# Substitutions in a minibinder against a DinB superfamily protein

The target was a bacterial DinB superfamily protein.

Target sequence: MKNIFTSKDKLEILNRIKNLTPNSKKQWGKMTVNEMVCHCTDQIRVALGEIETKQTGNILSRTIAKQLVLLGLPAPKGKIKTFPEIDLALGAGTKPASFEKDIQELKRIIEELTQKKDKFLWAEHSVFGKLNRKQWGRLVYIHLNHHLTQFSV

Starting binder sequence: SLRELQRVLDEFWDVVQEMMREMERRPGIPQEMRDVVYEARELLRRYRRGVARLSEDDFPRDAIERGIRELRGGIEELKRMFREAKRQ

Predicted structure:
């Protein structure tokens, strides 16, 4: 299974990011490419504990839903959503600056994330609860892959 | 293994089905607990079908084993909550 902490999967993601341009077209959703880039950065900041999120999960989300999403199975529709604290549709999250600055920041935060060792104190996921390094690396990959695919890269 | 994961999901399904039968017999079980049991049934229905379609080659054994342990813990916690709800 792909994971942002492996060198191969990290390089894959960074190469796909290099293919983004200010004119990249979305395949679905309402975000611009700049907004998507900022959104991906914010999700990594949540993992690092730099953005706090409200705990909203229950025993089912922390057990059944968590494990099946980590295995790559489809999430139940409407049950797992973007963190409200980074959701641009709710007026939250980092706003675009310039395309070049926003891309540079995303690359930088990916490098920071992947330098963290097993002893780093990861944030608890608002829906899934406690996650270790490997589990966070799995979720970050899935999220980046989703949004890069959204923009045809 | 995916076979063991499938067995744990089937076990969880059977636990939830028994809880639903007990809720039919016991009008005093709180609505909050009933809602949790119905949500568990719906999640398990979706994921049991999804896991049945997976290949062993796509999944690290350690990730599957951790998932199984966490699901078994979830089964035991749901059982505890249901027993407490029957006493209330």
């Amino acid at each position: 299974m792909k994971n942002i902490f492996t060198s191969k999967d990290k390089l894959e993601i960074l190469n796909r990011i290099k293919n983004l341009t200010p004119n990249s077209k979305k395949q679905w959703g309402k975000m611009t490419v700049n907004e998507m880039v900022c959104h991906c950065t914010d999700q990594i900041r949540v993992a690092l504990g730099e953005i706090e999120t409200k705990q909203t999960g229950n025993i089912l989300s922390r057990t059944i839903a968590k494990q099946l999403v980590l295995l790559g199975l489809p999430a139940p529709k409407g049950k797992i959503k973007t963190f409200p604290e980074i959701d641009l549709a709710l007026g939250a999250g980092t706003k675009p600056a310039s395309f070049e600055k926003d891309i540079q920041e995303l690359k930088r935060i990916i490098e920071e994330l992947t330098q963290k060792k097993d002893k780093f104190l990861w944030a608890e996921h608002s829906v899934f609860g406690k996650l270790n390094r490997k589990q966070w690396g799995r979720l970050v990959y899935i999220h980046l892959n989703h949004h890069l695919t959204q923009f045809s890269v | 293994s995916l076979r063991e994961l499938q067995r744990v999901l089937d076990e969880f399904w059977d636990v939830v089905q028994e809880m639903m039968r007990e809720m039919e017999r016991r009008p005093g079980i709180p609505q909050e607990m009933r809602d949790v049991v119905y949500e568990a049934r719906e999640l398990l229905r979706r994921y049991r079908r999804g896991v049945a379609r997976l290949s062993e080659d796509d999944f690290p054994r350690d990730a599957i084993e951790r998932g199984i342990r966490e699901l078994r813990g979830g089964i035991e916690e749901l059982k505890r909550m249901f027993r407490e709800a029957k006493r209330q």

All structures and outcomes described here were predicted computationally, and none was tested by experiment.

## 1. E39Y

In the starting design, which was the first reference for comparison, Glu39 of binder helix 2 lay against target Leu60. Tyrosine here was predicted to impair binding. The mutant could not be placed reliably on the target, so the cause was unclear, though the ring may have been too bulky beside Leu60.

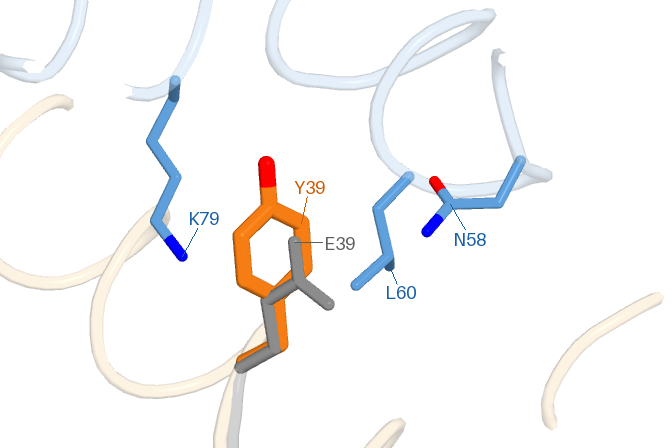
E39Y overlaid on the reference pose, with the old side chain in gray, the new one in orange, and target Asn58, Leu60 and Lys79 in blue. Only one of the repeated predictions is pictured each time, with dashes for its possible hydrogen bonds; the text follows the consensus of the predictions, so the two can differ.

## 2. L54Y

Leu54, in a binder loop, contacted target Leu73. Its replacement by tyrosine was predicted to impair binding, and the reference was retained. No dependable binding mode emerged. A larger, partly polar side chain may have matched Leu73 less well than leucine did.

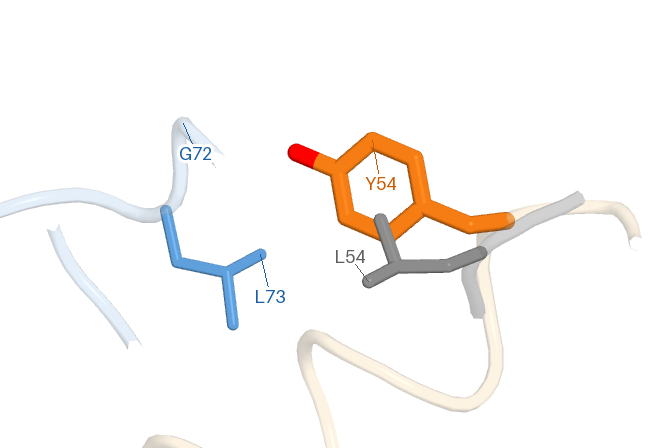
L54Y beside target Gly72 and Leu73.

## 3. M81L

Met81, in binder helix 3, only grazed target Ile59. Leucine left predicted binding essentially unchanged and was not adopted. It was equally peripheral, which probably explains why either hydrophobic residue served. A salt bridge appeared between binder Glu39 and target Lys79 without evident benefit.

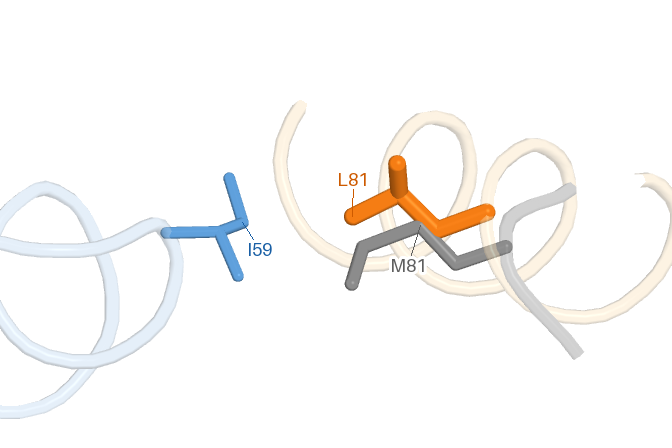
M81L near target Ile59.

## 4. I64M+E70L

In binder helix 3, Ile64 made marginal contact with target Leu71, while Glu70 formed a salt bridge with target Lys66 and lay against Gln67, to which it was hydrogen bonded. Together the substitutions were predicted to impair binding, and neither was kept. The modelled complex was uncertain. Leucine cannot make glutamate's polar interactions, a plausible cause, although an effect of Met64 could not be excluded.

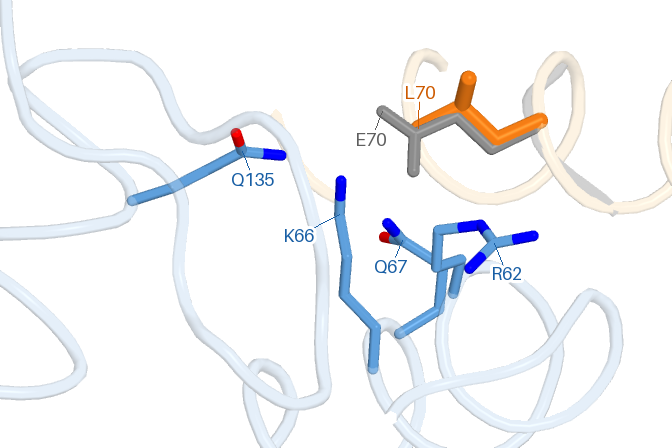
E70L overlaid on the reference pose, with target Arg62, Lys66, Gln67 and Gln135.

## 5. V36L+R46A

On binder helix 2, Val36 contacted target Leu60 and Arg46 brushed target Pro76. This mutant was predicted to improve binding greatly and became the reference. Leu36 reached target Asn58 as well as Leu60, Ala46 settled against Pro76, and binder Leu43 added a contact with target Ala65. A longer hydrophobic residue at 36 and a compact one at 46 probably let the helix fit more closely, but their contributions were not separated.

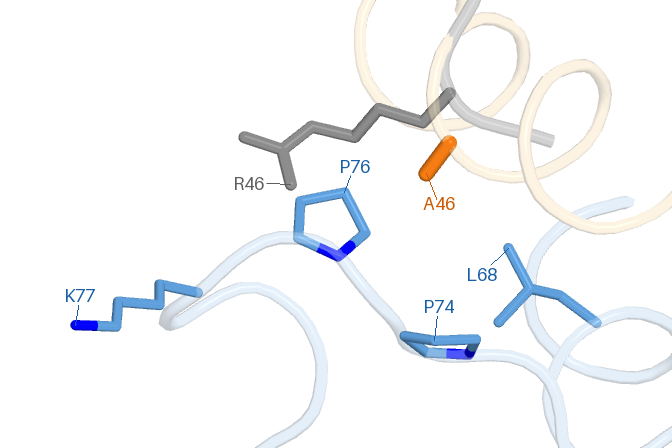
R46A with target Leu68, Pro74, Pro76 and Lys77.

## 6. G74Y

Gly74, in binder helix 3, lay just within reach of target Ile59 and Thr63. Introducing tyrosine was predicted to impair binding severely, so glycine stayed. The mutant had no well-defined position on the target. The sparse contacts of glycine may have reflected a narrow gap, with no room for an aromatic ring.

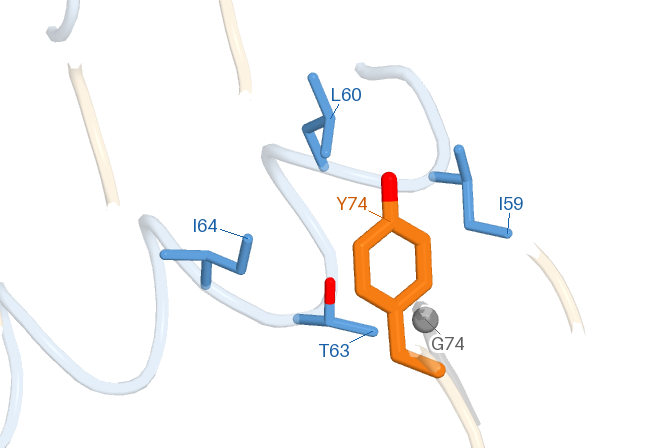
G74Y among target Ile59, Leu60, Thr63 and Ile64.

## 7. E77R

Glu77, further along binder helix 3, rested on target Ile59. Reversing its charge made no appreciable difference to predicted binding, and the reference stood. Arg77 kept the same contact, suggesting that it depended on the aliphatic stem common to both residues more than on the charged tip.

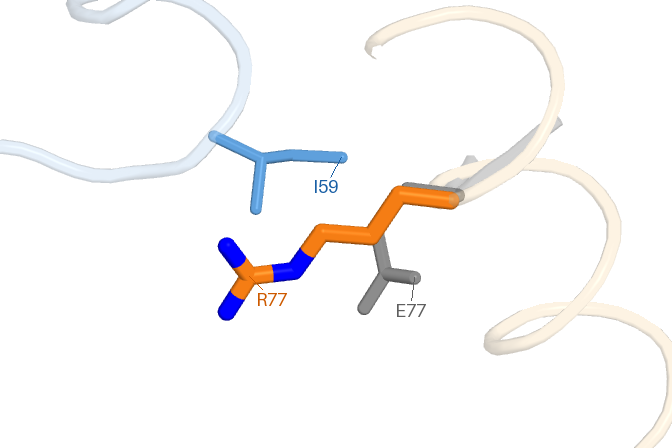
E77R next to target Ile59.

## 8. A40Q

Ala40, in binder helix 2, sat against target Leu60. Glutamine was predicted to impair binding strongly and was discarded. No reliable complex was obtained. A methyl group suits close contact with leucine, whereas a longer, polar side chain would probably crowd the site or bury an amide without a partner.

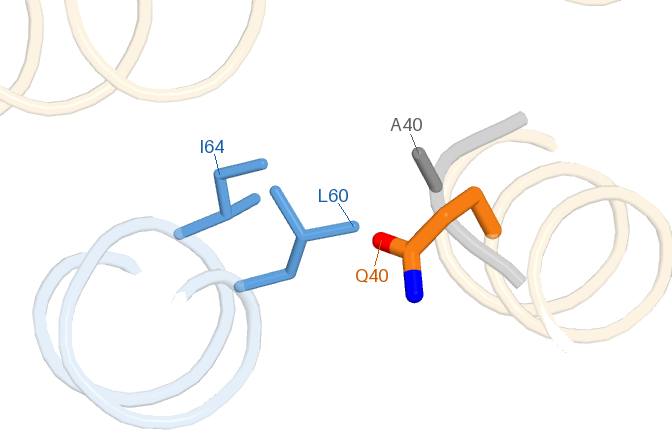
A40Q with target Leu60 and Ile64.

## 9. L43F+G74H

Binder Leu43 contacted target Leu60, Ile64, Ala65 and Pro76, while binder Gly74 skimmed target Ile59 and Thr63. The pair was predicted to impair binding sharply and was not carried forward. The mutant's placement was unresolved. Both substitutions put rings at possibly confined sites, and either could have been responsible; the result for G74Y made position 74 a credible contributor.

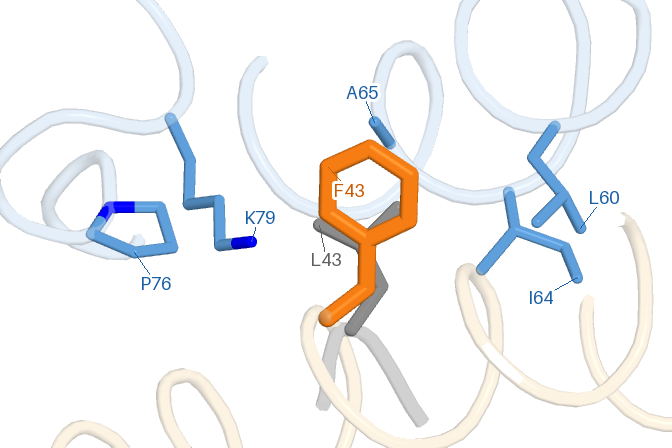
L43F surrounded by target Leu60, Ile64, Ala65, Pro76 and Lys79.

## 10. L54P+E70D

Binder Leu54 touched target Leu73, and binder Glu70 paired with target Lys66 while hydrogen bonding to Gln67. Changing both was predicted to impair binding, leaving the reference in place. Pro54 made no persistent contact with the target. Asp70 retained the interactions with Gln67 but lost the salt bridge, presumably because it was shorter. Either loss, or the constraint that proline imposes on a loop, could account for the result.

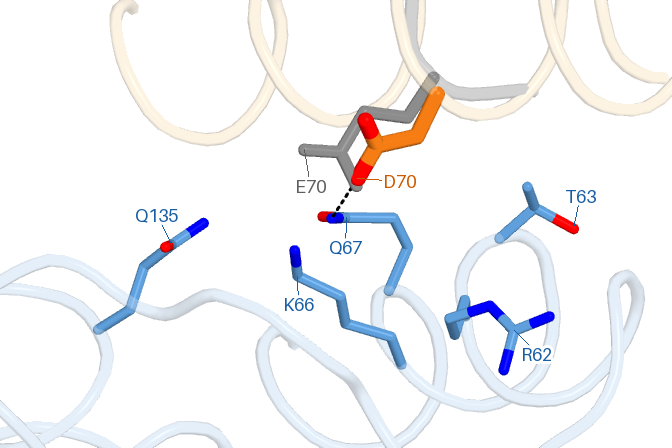
E70D with target Arg62, Thr63, Lys66, Gln67 and Gln135.

## 11. A46G

Binder Ala46 lay against target Pro76. Removal of its methyl group was predicted to impair binding, and alanine was retained. Gly46 had no consistent target contact, and its neighbours rearranged. Binder Leu43 lost target Ile64 and Ala65, binder Tyr47 exchanged target Leu71 for Ala65 and Pro76, and binder Leu36 gained target Ile59. The methyl group probably helped seat helix 2, and glycine may also have made the helix less stable.

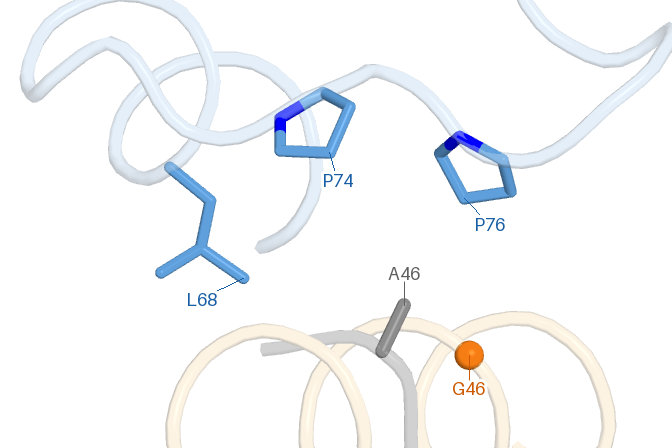
A46G near target Leu68, Pro74 and Pro76.

## 12. F12W

Phe12 extended from binder helix 1 to target Ile64. With tryptophan, predicted binding stayed about the same, and the reference was unchanged. Trp12 contacted target Leu60 as well as Ile64, binder Leu36 reached target Ile59, and binder Glu39 formed a salt bridge with target Lys79. The site apparently had room for a larger ring, but the added contacts brought no clear advantage.

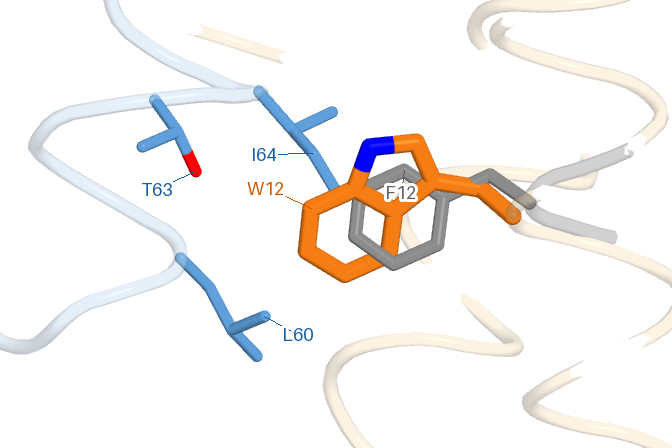
F12W with target Leu60, Thr63 and Ile64.

## 13. L36V+A40S

Binder Leu36 contacted target Asn58 and Leu60, and binder Ala40 also met Leu60. Restoring valine at 36 while placing serine at 40 was predicted to impair binding greatly, and the mutant was set aside. It yielded no trustworthy binding mode. Shortening one side chain and making the other polar may have eroded the hydrophobic cover around Leu60, although the share of each was unknown.

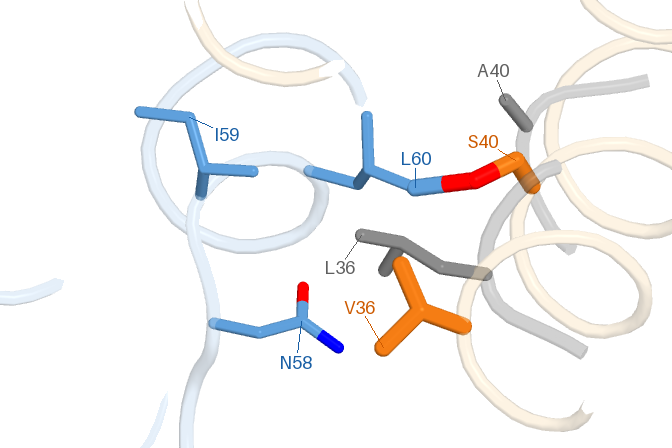
L36V+A40S beside target Asn58, Ile59 and Leu60.

## 14. Y47Q+G67S

Tyr47, in binder helix 2, spanned target Ile64, Gln67, Leu68, Leu71 and Leu73, while Gly67 in binder helix 3 scarcely reached target Gln67. The combination was predicted to impair binding and was dropped. Gln47 retained only Leu68. Ser67 lay against target Gln67 and hydrogen bonded to it, and binder Leu36 gained target Ile59. The loss of hydrophobic contact at 47 probably outweighed these gains, though neither substitution was tested alone.

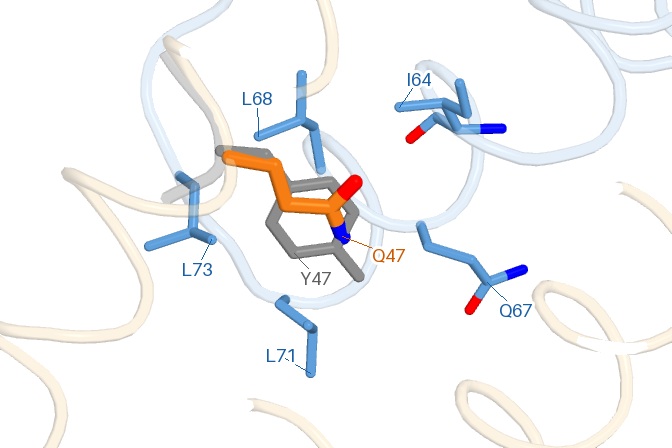
Y47Q facing target Ile64, Gln67, Leu68, Leu71 and Leu73.

## 15. R66N

Arg66, in binder helix 3, made glancing contact with target Gln135. Asparagine was predicted to improve binding, and R66N joined V36L+R46A in the reference. Asn66 only brushed target Gln67 and Gln135, so direct contacts did not explain the gain. Arg66 had been close to target Lys134 in the starting design, making relief of charge repulsion one possibility.

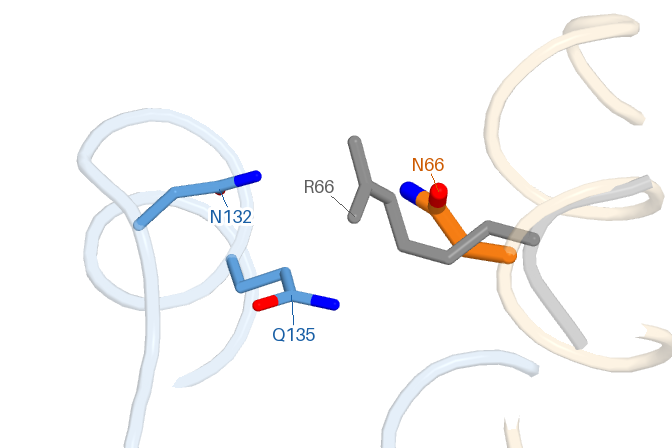
R66N near target Asn132 and Gln135.

## 16. Y47L

In the updated reference, binder Tyr47 contacted target Gln67, Leu68, Leu71 and Leu73. A leucine in its place was predicted to improve binding, and this mutant became the reference. Leu47 met target Ile64, Gln67 and Leu68. Binder Ala46 gained target Leu68, binder Asp62 came against target Lys134, binder Leu54 shifted from target Leu73 to Leu71, and binder Leu43 lost target Ala65. Leucine may have fitted this largely nonpolar patch more snugly than tyrosine, while supplying the hydrophobic surface that glutamine lacked.

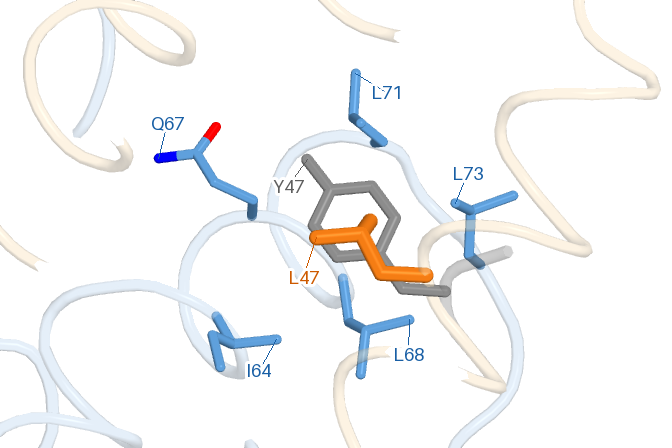
Y47L facing target Ile64, Gln67, Leu68, Leu71 and Leu73.

## 17. L43M+E77R

Binder Leu43 lay among target Leu60, Ile64 and Pro76, and binder Glu77 contacted target Ile59. This double mutant was predicted to impair binding and was not adopted. Met43 kept Leu60 and Ile64 but traded Pro76 for Ala65, Arg77 remained on Ile59, and binder Ala46 lost target Leu68. Because E77R alone had been neutral in an earlier reference, L43M was the likelier cause, perhaps because unbranched methionine filled the site less well.

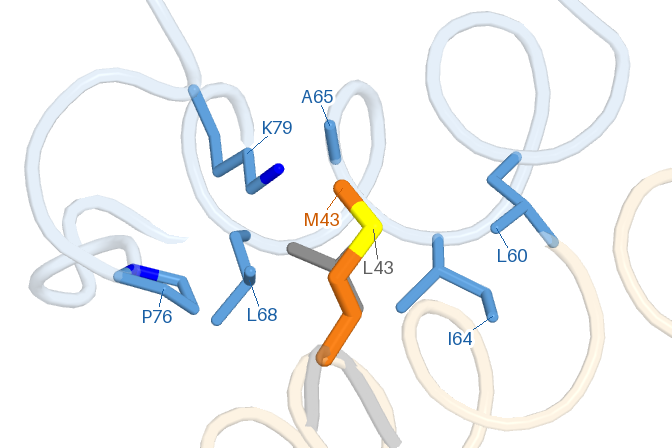
L43M with target Leu60, Ile64, Ala65, Leu68, Pro76 and Lys79.

## 18. L44A

Leu44, in binder helix 2, rested against target Ile64. Truncation to alanine was predicted to impair binding, so leucine was kept. Ala44 no longer held a contact with the target. Binder Leu47, Asp62 and Leu71 also lost their packing against target Ile64, Lys134 and Thr63, respectively. Binder Glu39 gained a hydrogen bond to target Asn58, and binder Leu43 regained target Ala65, but these apparently did not compensate for looser packing around Ile64.

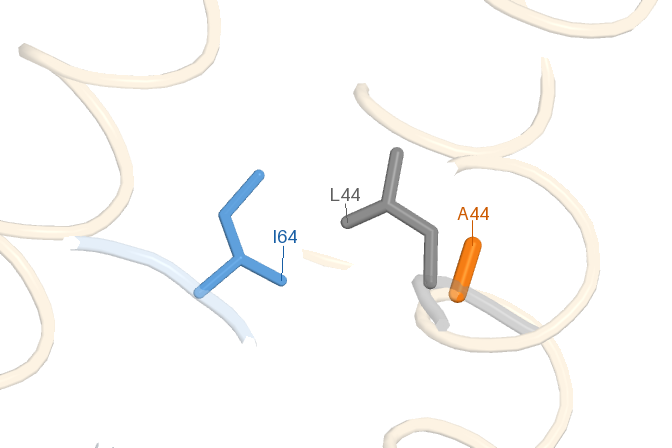
L44A beside target Ile64.

## Final design and interface preferences

The best design carried V36L+R46A+Y47L+R66N. It was predicted to improve binding greatly over the starting design, and its interface was modelled with confidence.

Final binder sequence: SLRELQRVLDEFWDVVQEMMREMERRPGIPQEMRDLVYEARELLRALRRGVARLSEDDFPRDAIENGIRELRGGIEELKRMFREAKRQ

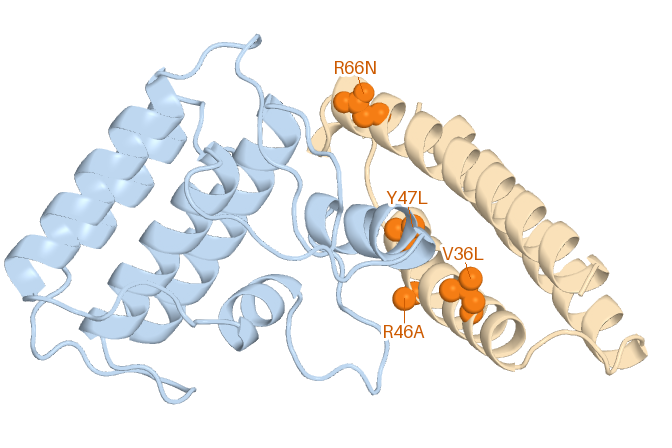
The final complex, with the target in pale blue, the binder in pale orange, and side chains that differ from the start as orange spheres.

The predictions favored a closely fitted hydrophobic face on binder helix 2, set against target Leu60, Ile64, Leu68 and Pro76. That face had leucines at 36, 43, 44 and 47, with alanines at 40 and 46, where space appeared limited. Around it, binder Phe12 and Leu71 helped cover target Ile64, while binder loop residues Leu54, Phe59 and Pro60 met target Leu71 or Met1.

On the polar side, the favored design had Glu70 and Asp62, which formed salt bridges with target Lys66 and Lys134, respectively, and neutral asparagine in place of arginine at 66. Binder positions 12, 77 and 81 tolerated the substitutions tried, without predicted benefit.

The predictions disfavored a ring at binder position 74, glutamine at 40, tyrosine at 39 or 54, and truncation of Leu44 or Ala46. Less directly, the double mutants argued against replacing Leu43 or Glu70, and against serine at 40 or glutamine at 47. Overall, predicted binding appeared to depend more on matching side-chain size and polarity to each site than on simply adding contacts.